The starting design is a nanobody that sits against a stretch of strands and loops on large ribosomal subunit protein uL6 from Syntrophomonas wolfei. Every structure and outcome here comes from structure prediction, and nobody has measured binding.

Target: MSRIGKKPISLPAGVEVSIKDNAISVKGPKGVLEWALPEGITVVQEGNELVVKRPSDIKQHRAMHGLSRALIANMVQGVSAGFEKKLELVGVGYRAQMQGKKLVISIGFSHPVEVEPPEGIEFEVPAVTRITVKGIDKQLVGNTAAHIRAIRKPEPYKGKGIKYENEVIRRKAGKAGGK

Starting nanobody: QVQLQESGGGLVAAGGSLRLSCAASGNFFRGYIMGWYRQAPGKERELVASIRIMGRTNYADSVKGRFTISRDNAKNTVYLAMASLKPEDTAVYYCAASGMLRPVGSYGSESYYAYWGQGTQVTVSS

Predicted complex (target, then binder):
């Protein structure tokens, strides 16, 4: 955290930064993010890089500095490349589809589950068993993906449910009569 | 971790004015996008106005030109100045705060706001 905080943040093409009144606005091809800097933390633009500075080397300032640098780096990446989280449906007959911008998931309930994208989130269904959650706000993307997974978490015996693409599901061995 | 408390509501004649205040407790008030919502009896809660970290404002069409949102980060307070009040402005008014890192331009959904006050009643008599 603190070592990462000293590292400059490179600005990709198409990303513009405005720093005013101890706040930062980062604009890129995918949108705009704003953040109020913590007390004592400053950001300066040096050429095509952002430098995050702290007021001293005390432990609290080092931690705040590292967190701030990480969040600003996420802002830059979010408005330029974006963030995404990929989900997979596991189970016979489980499928997802798009209905306009809305995600519609069939996972064995009596009715399909419809999910409206939160503001700033876009859903894609590249295959009937695959869902991609996209947006410029890393935390919102992560939280939205977690919400969708929670609709039907993978069960431990057959792994059926909604999982993250690279998630390893710990499965319980069954015995005659169960375990 | 912010607690919000509205004040300034009351009974006012049509054509009158009121100024609502929302005091925030907790840390880092200046880092939130702030909004005012209202809910009339039997209606869904609706956005009235919002104000961003860097000061840009947005208003519902029904209140444009009559209502003004502002913030005072030194006092941890957001305000709603309401002028030319109409009976249809009668509602419970709620102060709301977003999370700190949010996409700009997306304030209409209640899910955008993480923290809510208890509300203050505004009644506009005809």

Numbering is sequential along each chain, with no antibody scheme. In CDR1, Phe28 rests on target Ala36, Leu37 and Pro38, while Arg30 hydrogen bonds to the target backbone at Asn22 and Leu37. In CDR2, Ile53 covers target Glu34, Trp35 and Ala36, and Met54 lies across target Lys20, Ala23, Ser25 and Glu34. Ser106 in CDR3 reaches target Glu119.

The first mutant is R30H+V104P. Arg30 holds the backbone of two target loops, and Val104 in CDR3 only grazes target Val32, Leu33 and Glu34. The pair ranks far lower than the start, and the nanobody cannot be placed reliably. Histidine may be too short to span those loops, or proline may distort CDR3.

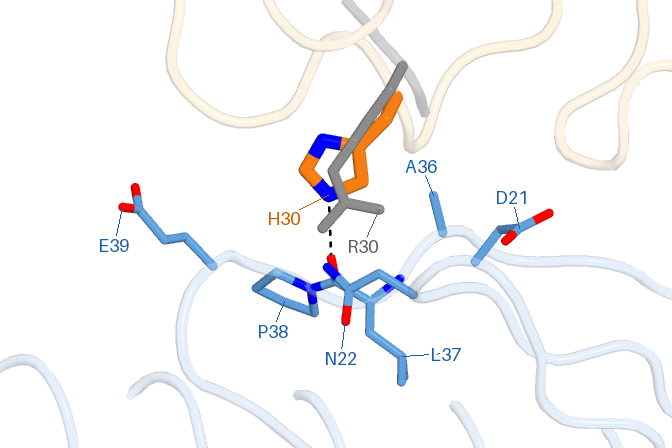
R30H near target Asn22 and Leu37, with the old side chain gray, the new one orange and target residues blue. Each close-up shows one of several predicted models, with close polar atoms joined by dashes; only those that persist from model to model count as bonds in the text.

F28N+P103N replaces the ring lying on target Ala36 through Pro38, plus a CDR3 proline that brushes target Leu33 and Asp137. The modelled interface improves, and this becomes the current lead. Asn28 makes no lasting contact, while Asn103 settles against target Ile136. The aromatic contact looks dispensable here, though neither change can be credited alone.

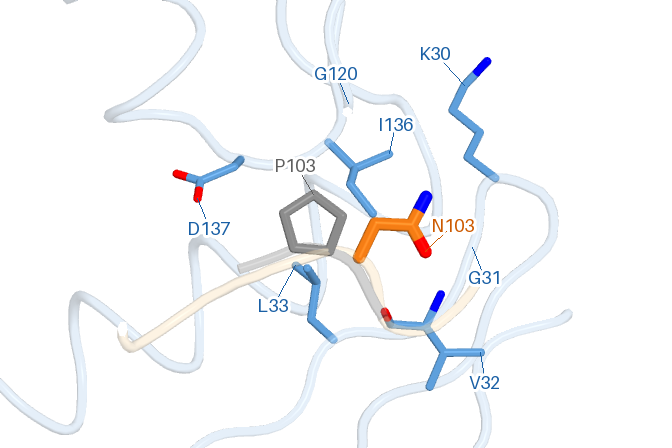
P103N beside target Val32, Leu33, Ile136 and Asp137.

R30I changes just the arginine, which in the current lead touches target Ala36 as well as bonding to Asn22 and Leu37. Predicted binding is much weaker, with no dependable docking. Backbone carbonyls need hydrogen bond donors, and an isoleucine side chain has none, which probably explains the loss.

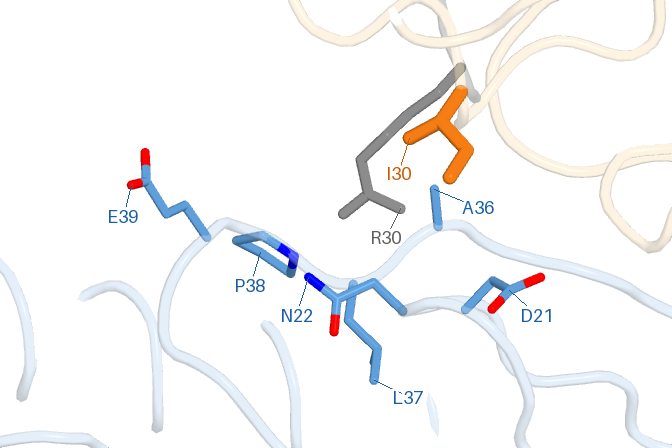
R30I next to target Asn22, Ala36 and Leu37.

R52K alters a CDR2 arginine that lies against target Glu34 and forms a salt bridge with it. The mutant ranks lower. Lys52 hardly reaches Glu34, which pairs with binder Arg56 instead. Binder Arg30 gains contact with target Asn22, and binder Ser109 loses a hydrogen bond to target Glu119. Charge alone seems insufficient without arginine's reach and broad guanidinium group.

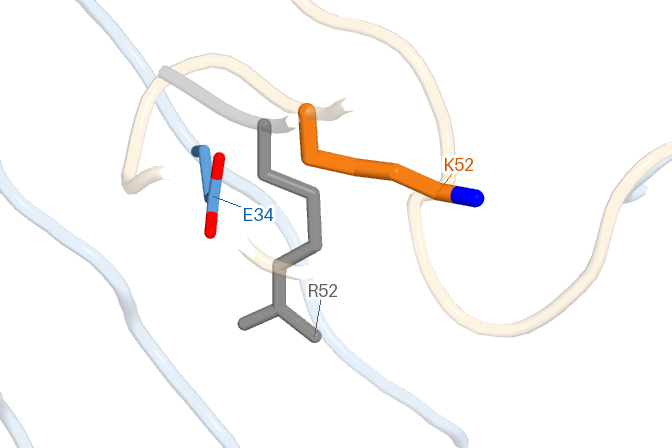
R52K with target Glu34.

In S106G+A114D, the serine is hydrogen bonded to target Glu119, whereas the alanine, also in CDR3, has no regular partner. Together the changes are predicted to be helpful, and both join the current lead. Neither new residue holds on to the target, so the contacts don't explain the gain.

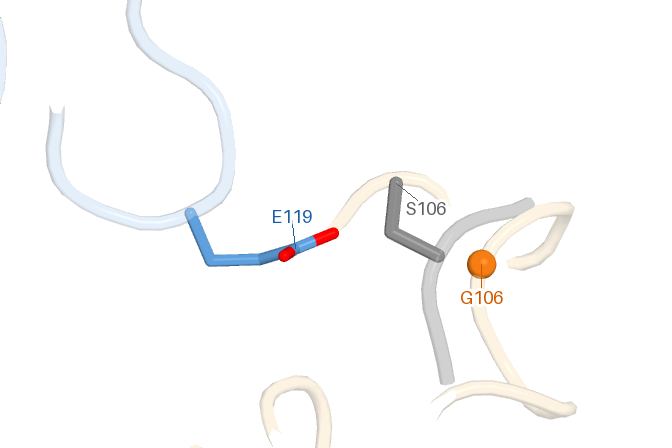
S106G with target Glu119.

I33T+L101I pairs a CDR1 position lacking stable target contact with a CDR3 leucine nestled against target Trp35 and the helix residues Leu71 and Met75. The modelled interface deteriorates. Thr33 stays unengaged, and Ile101 keeps the leucine's partners while adding target Leu33. Touching more residues evidently doesn't guarantee a better design, and either change could be responsible.

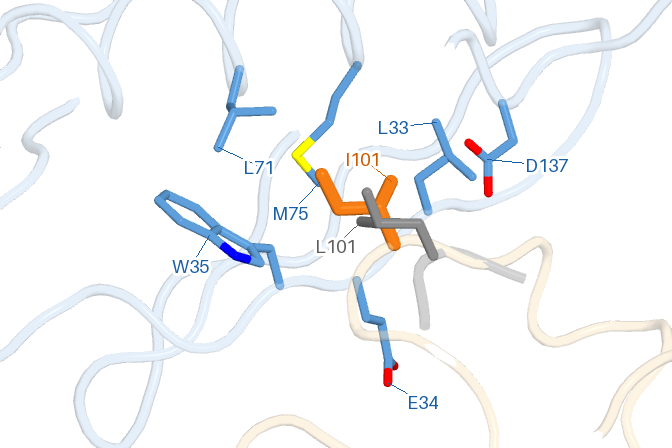
L101I among target Leu33, Trp35, Leu71 and Met75.

R56G+L101I changes the same leucine along with a CDR2 arginine that has no persistent target contact in the current lead. Predicted binding is weaker. Ile101 still meets target Trp35, Leu71 and Met75, but binder Asn103 loses a hydrogen bond that the lead makes to the backbone of target Val32. Isoleucine's branching may shift CDR3 in this setting, or glycine may loosen CDR2.

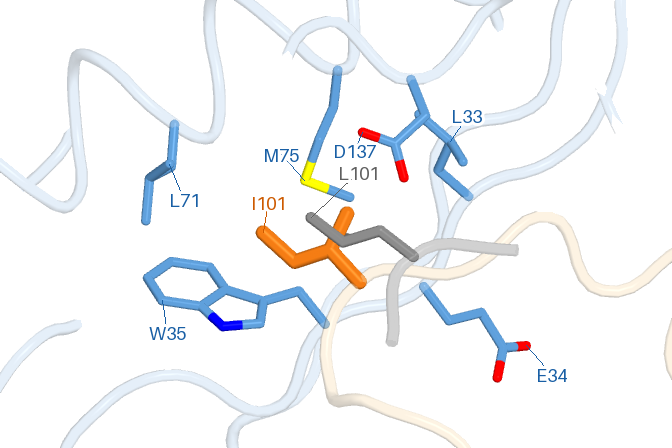
L101I facing target Trp35, Leu71 and Met75.

M100K+L101I+S109H is confined to CDR3. Met100 skims target Asp137, Leu101 occupies its hydrophobic patch, and Ser109 now has no consistent partner. This ranks far lower. Lys100 makes no stable contact, Ile101 trades target Leu71 for Leu33, and His109 just reaches target Glu119. Binder Asn103 again loses its backbone bond, while binder Arg30 leaves target Ala36, leans on Asn22 and bonds to the Asp21 backbone. That suggests a disturbance extending beyond CDR3.

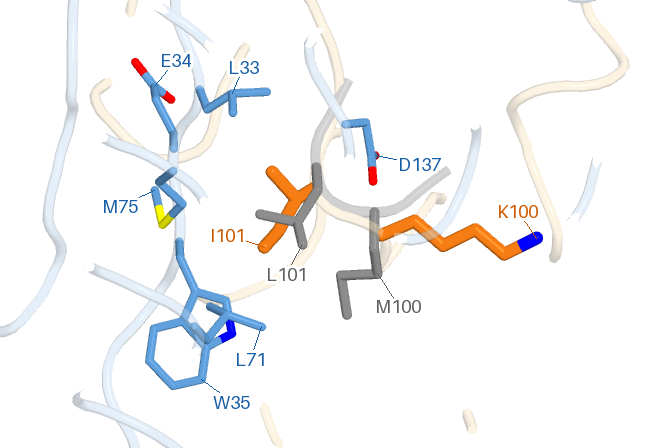
L101I and M100K near target Trp35, Leu71 and Asp137.

S109H alone isolates the change at that unengaged serine. It is predicted to be harmful, though less so than the triple. His109 brushes target Glu119, and binder Met100 gains contact with target Trp35. The bulkier ring may suit the loop poorly, but the contacts offer no clear cause.

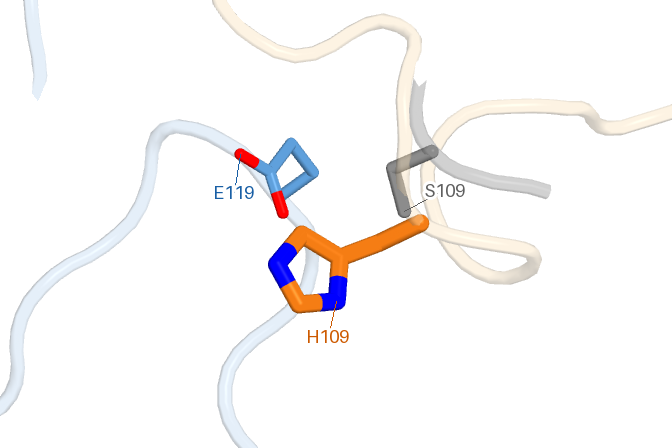
S109H with target Glu119.

R30Q puts a neutral amide in place of the arginine bridging target Asn22 and Leu37. Predicted binding is far weaker, and no convincing complex forms. Glutamine can donate hydrogen bonds, so this result and the earlier substitutions suggest that the site needs arginine's combination of length, charge and multiple donors.

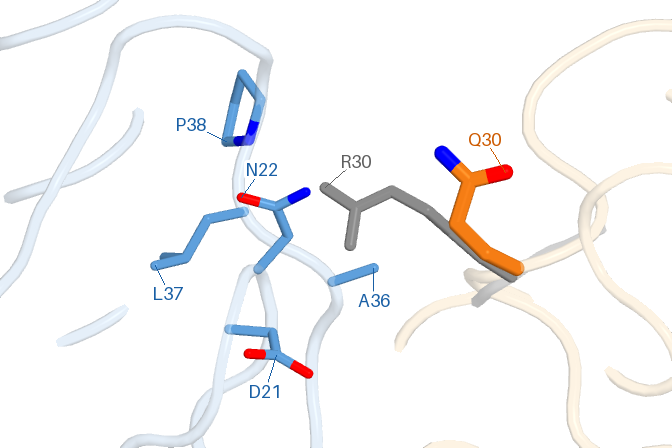
R30Q near target Asp21, Asn22 and Leu37.

L101I+S109H changes the leucine on target Trp35, Leu71 and Met75 together with the unengaged serine. The modelled interface deteriorates sharply, leaving no trustworthy placement. Since S109H alone costs less, isoleucine appears to add to the damage in this background.

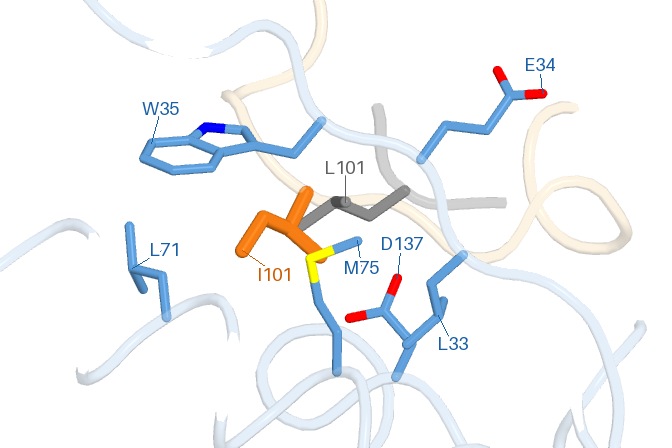
L101I with target Leu33, Trp35 and Met75.

Y107I replaces a CDR3 tyrosine that has no sustained contact with the target. It ranks higher and becomes the current lead. Ile107 has no such contact either, so an effect on loop shape is only a guess.

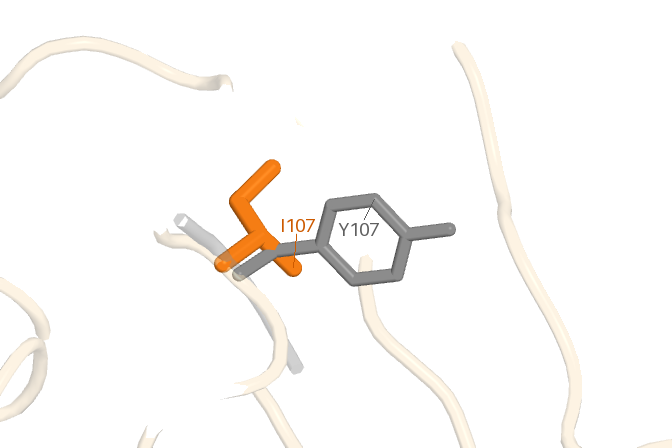
Y107I, with no target residue close enough to draw.

R52K+L101S changes both the salt bridge partner of target Glu34 and the leucine on the patch around target Trp35. The pair is predicted to be very harmful, and the nanobody's position becomes uncertain. Lysine has already carried a cost alone, and a small polar serine probably compounds it by leaving the patch uncovered.

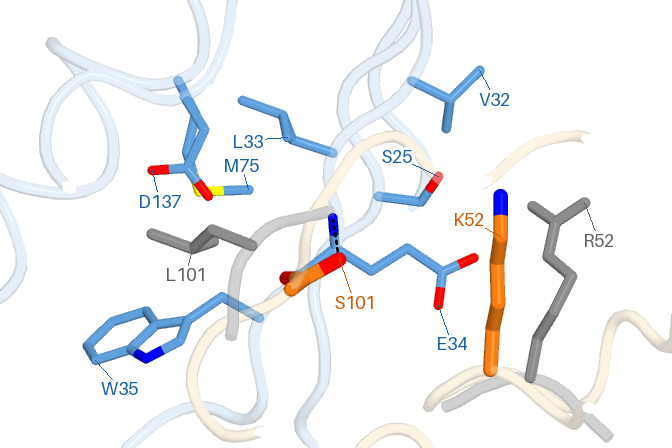
L101S and R52K near target Glu34, Trp35 and Met75.

I33T+M100K+L101I involves the unengaged Ile33, Met100 lightly touching target Trp35 and Asp137, and Leu101 on its usual patch. Predicted binding is stronger, and all three enter the current lead. Thr33 and Lys100 have no regular partners, while Ile101 contacts target Leu33, Trp35, Leu71 and Met75. It makes those same contacts in the lower-ranked I33T+L101I, so they don't explain the reversal. Lys100, the Ile107 background or both may help the loop accommodate it.

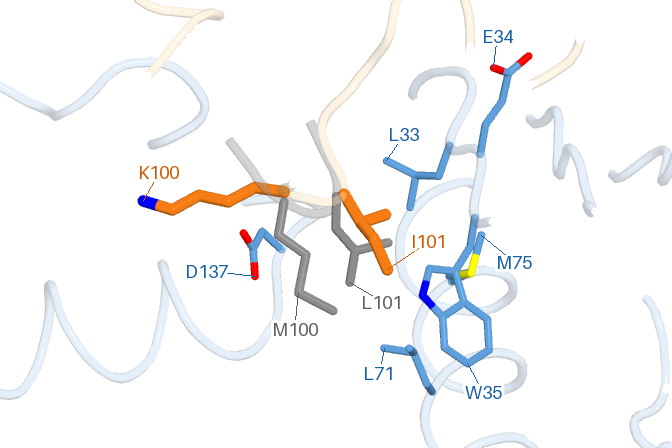
L101I and M100K beside target Leu33, Trp35, Met75 and Asp137.

R52L+M54L+N103P changes three contacting residues. Arg52 pairs with target Glu34, Met54 spreads over target Ser18, Lys20, Ala23, Ile24, Ser25 and Glu34, and Asn103 bonds to target Val32 while touching Ile136. The mutant ranks far lower and has no credible binding geometry. Leucine cannot form the salt bridge and proline cannot donate a hydrogen bond, which are plausible causes, but the three effects can't be separated.

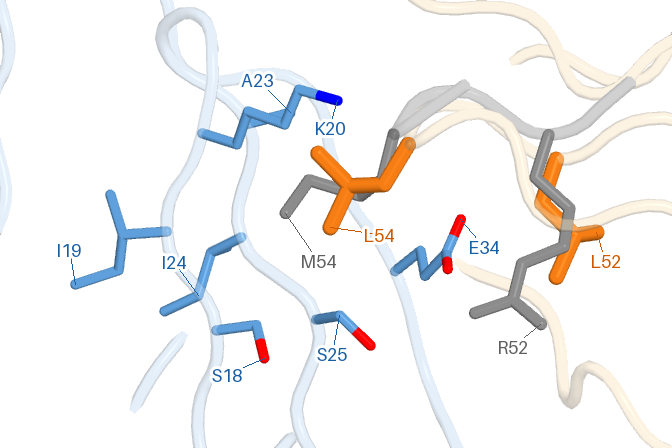
M54L and R52L near target Lys20, Ser25 and Glu34.

The best design overall is therefore F28N+I33T+M100K+L101I+P103N+S106G+Y107I+A114D. It ranks far higher than the start, and its interface is predicted with moderate confidence.

Final nanobody: QVQLQESGGGLVAAGGSLRLSCAASGNNFRGYTMGWYRQAPGKERELVASIRIMGRTNYADSVKGRFTISRDNAKNTVYLAMASLKPEDTAVYYCAASGKIRNVGGIGSESYYDYWGQGTQVTVSS

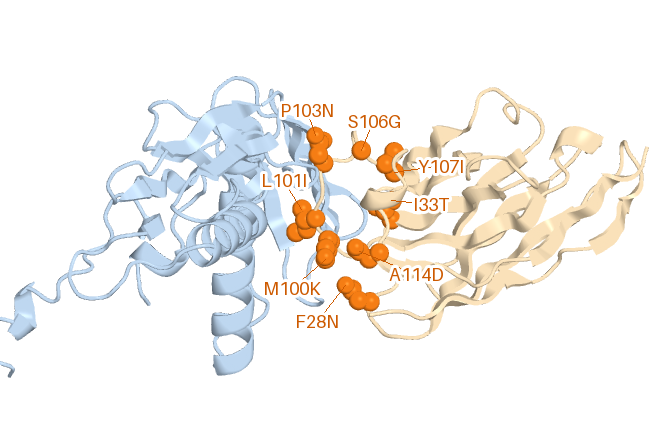
The whole final complex, with the target pale blue, the binder pale orange and side chains that differ from the start as orange spheres.

For this target, the predictions favor arginine at binder position 30, bonding to the target backbone at Asn22 and Leu37, and another at 52, pairing with target Glu34. Hydrophobic Ile53 and Met54 cover the target strands, though neither is varied alone. Position 101 suits a large aliphatic side chain against target Trp35, Leu71 and Met75, with the choice of leucine or isoleucine depending on the surrounding sequence. Hydrogen bonds complete the modelled interface, from binder Asn103 and the Val104 backbone to the backbone of target Val32, and from binder Ser111 to target Glu119. The predictions argue against replacing Arg30 or Arg52, against histidine at 109 and, less directly, against a small polar residue at 101.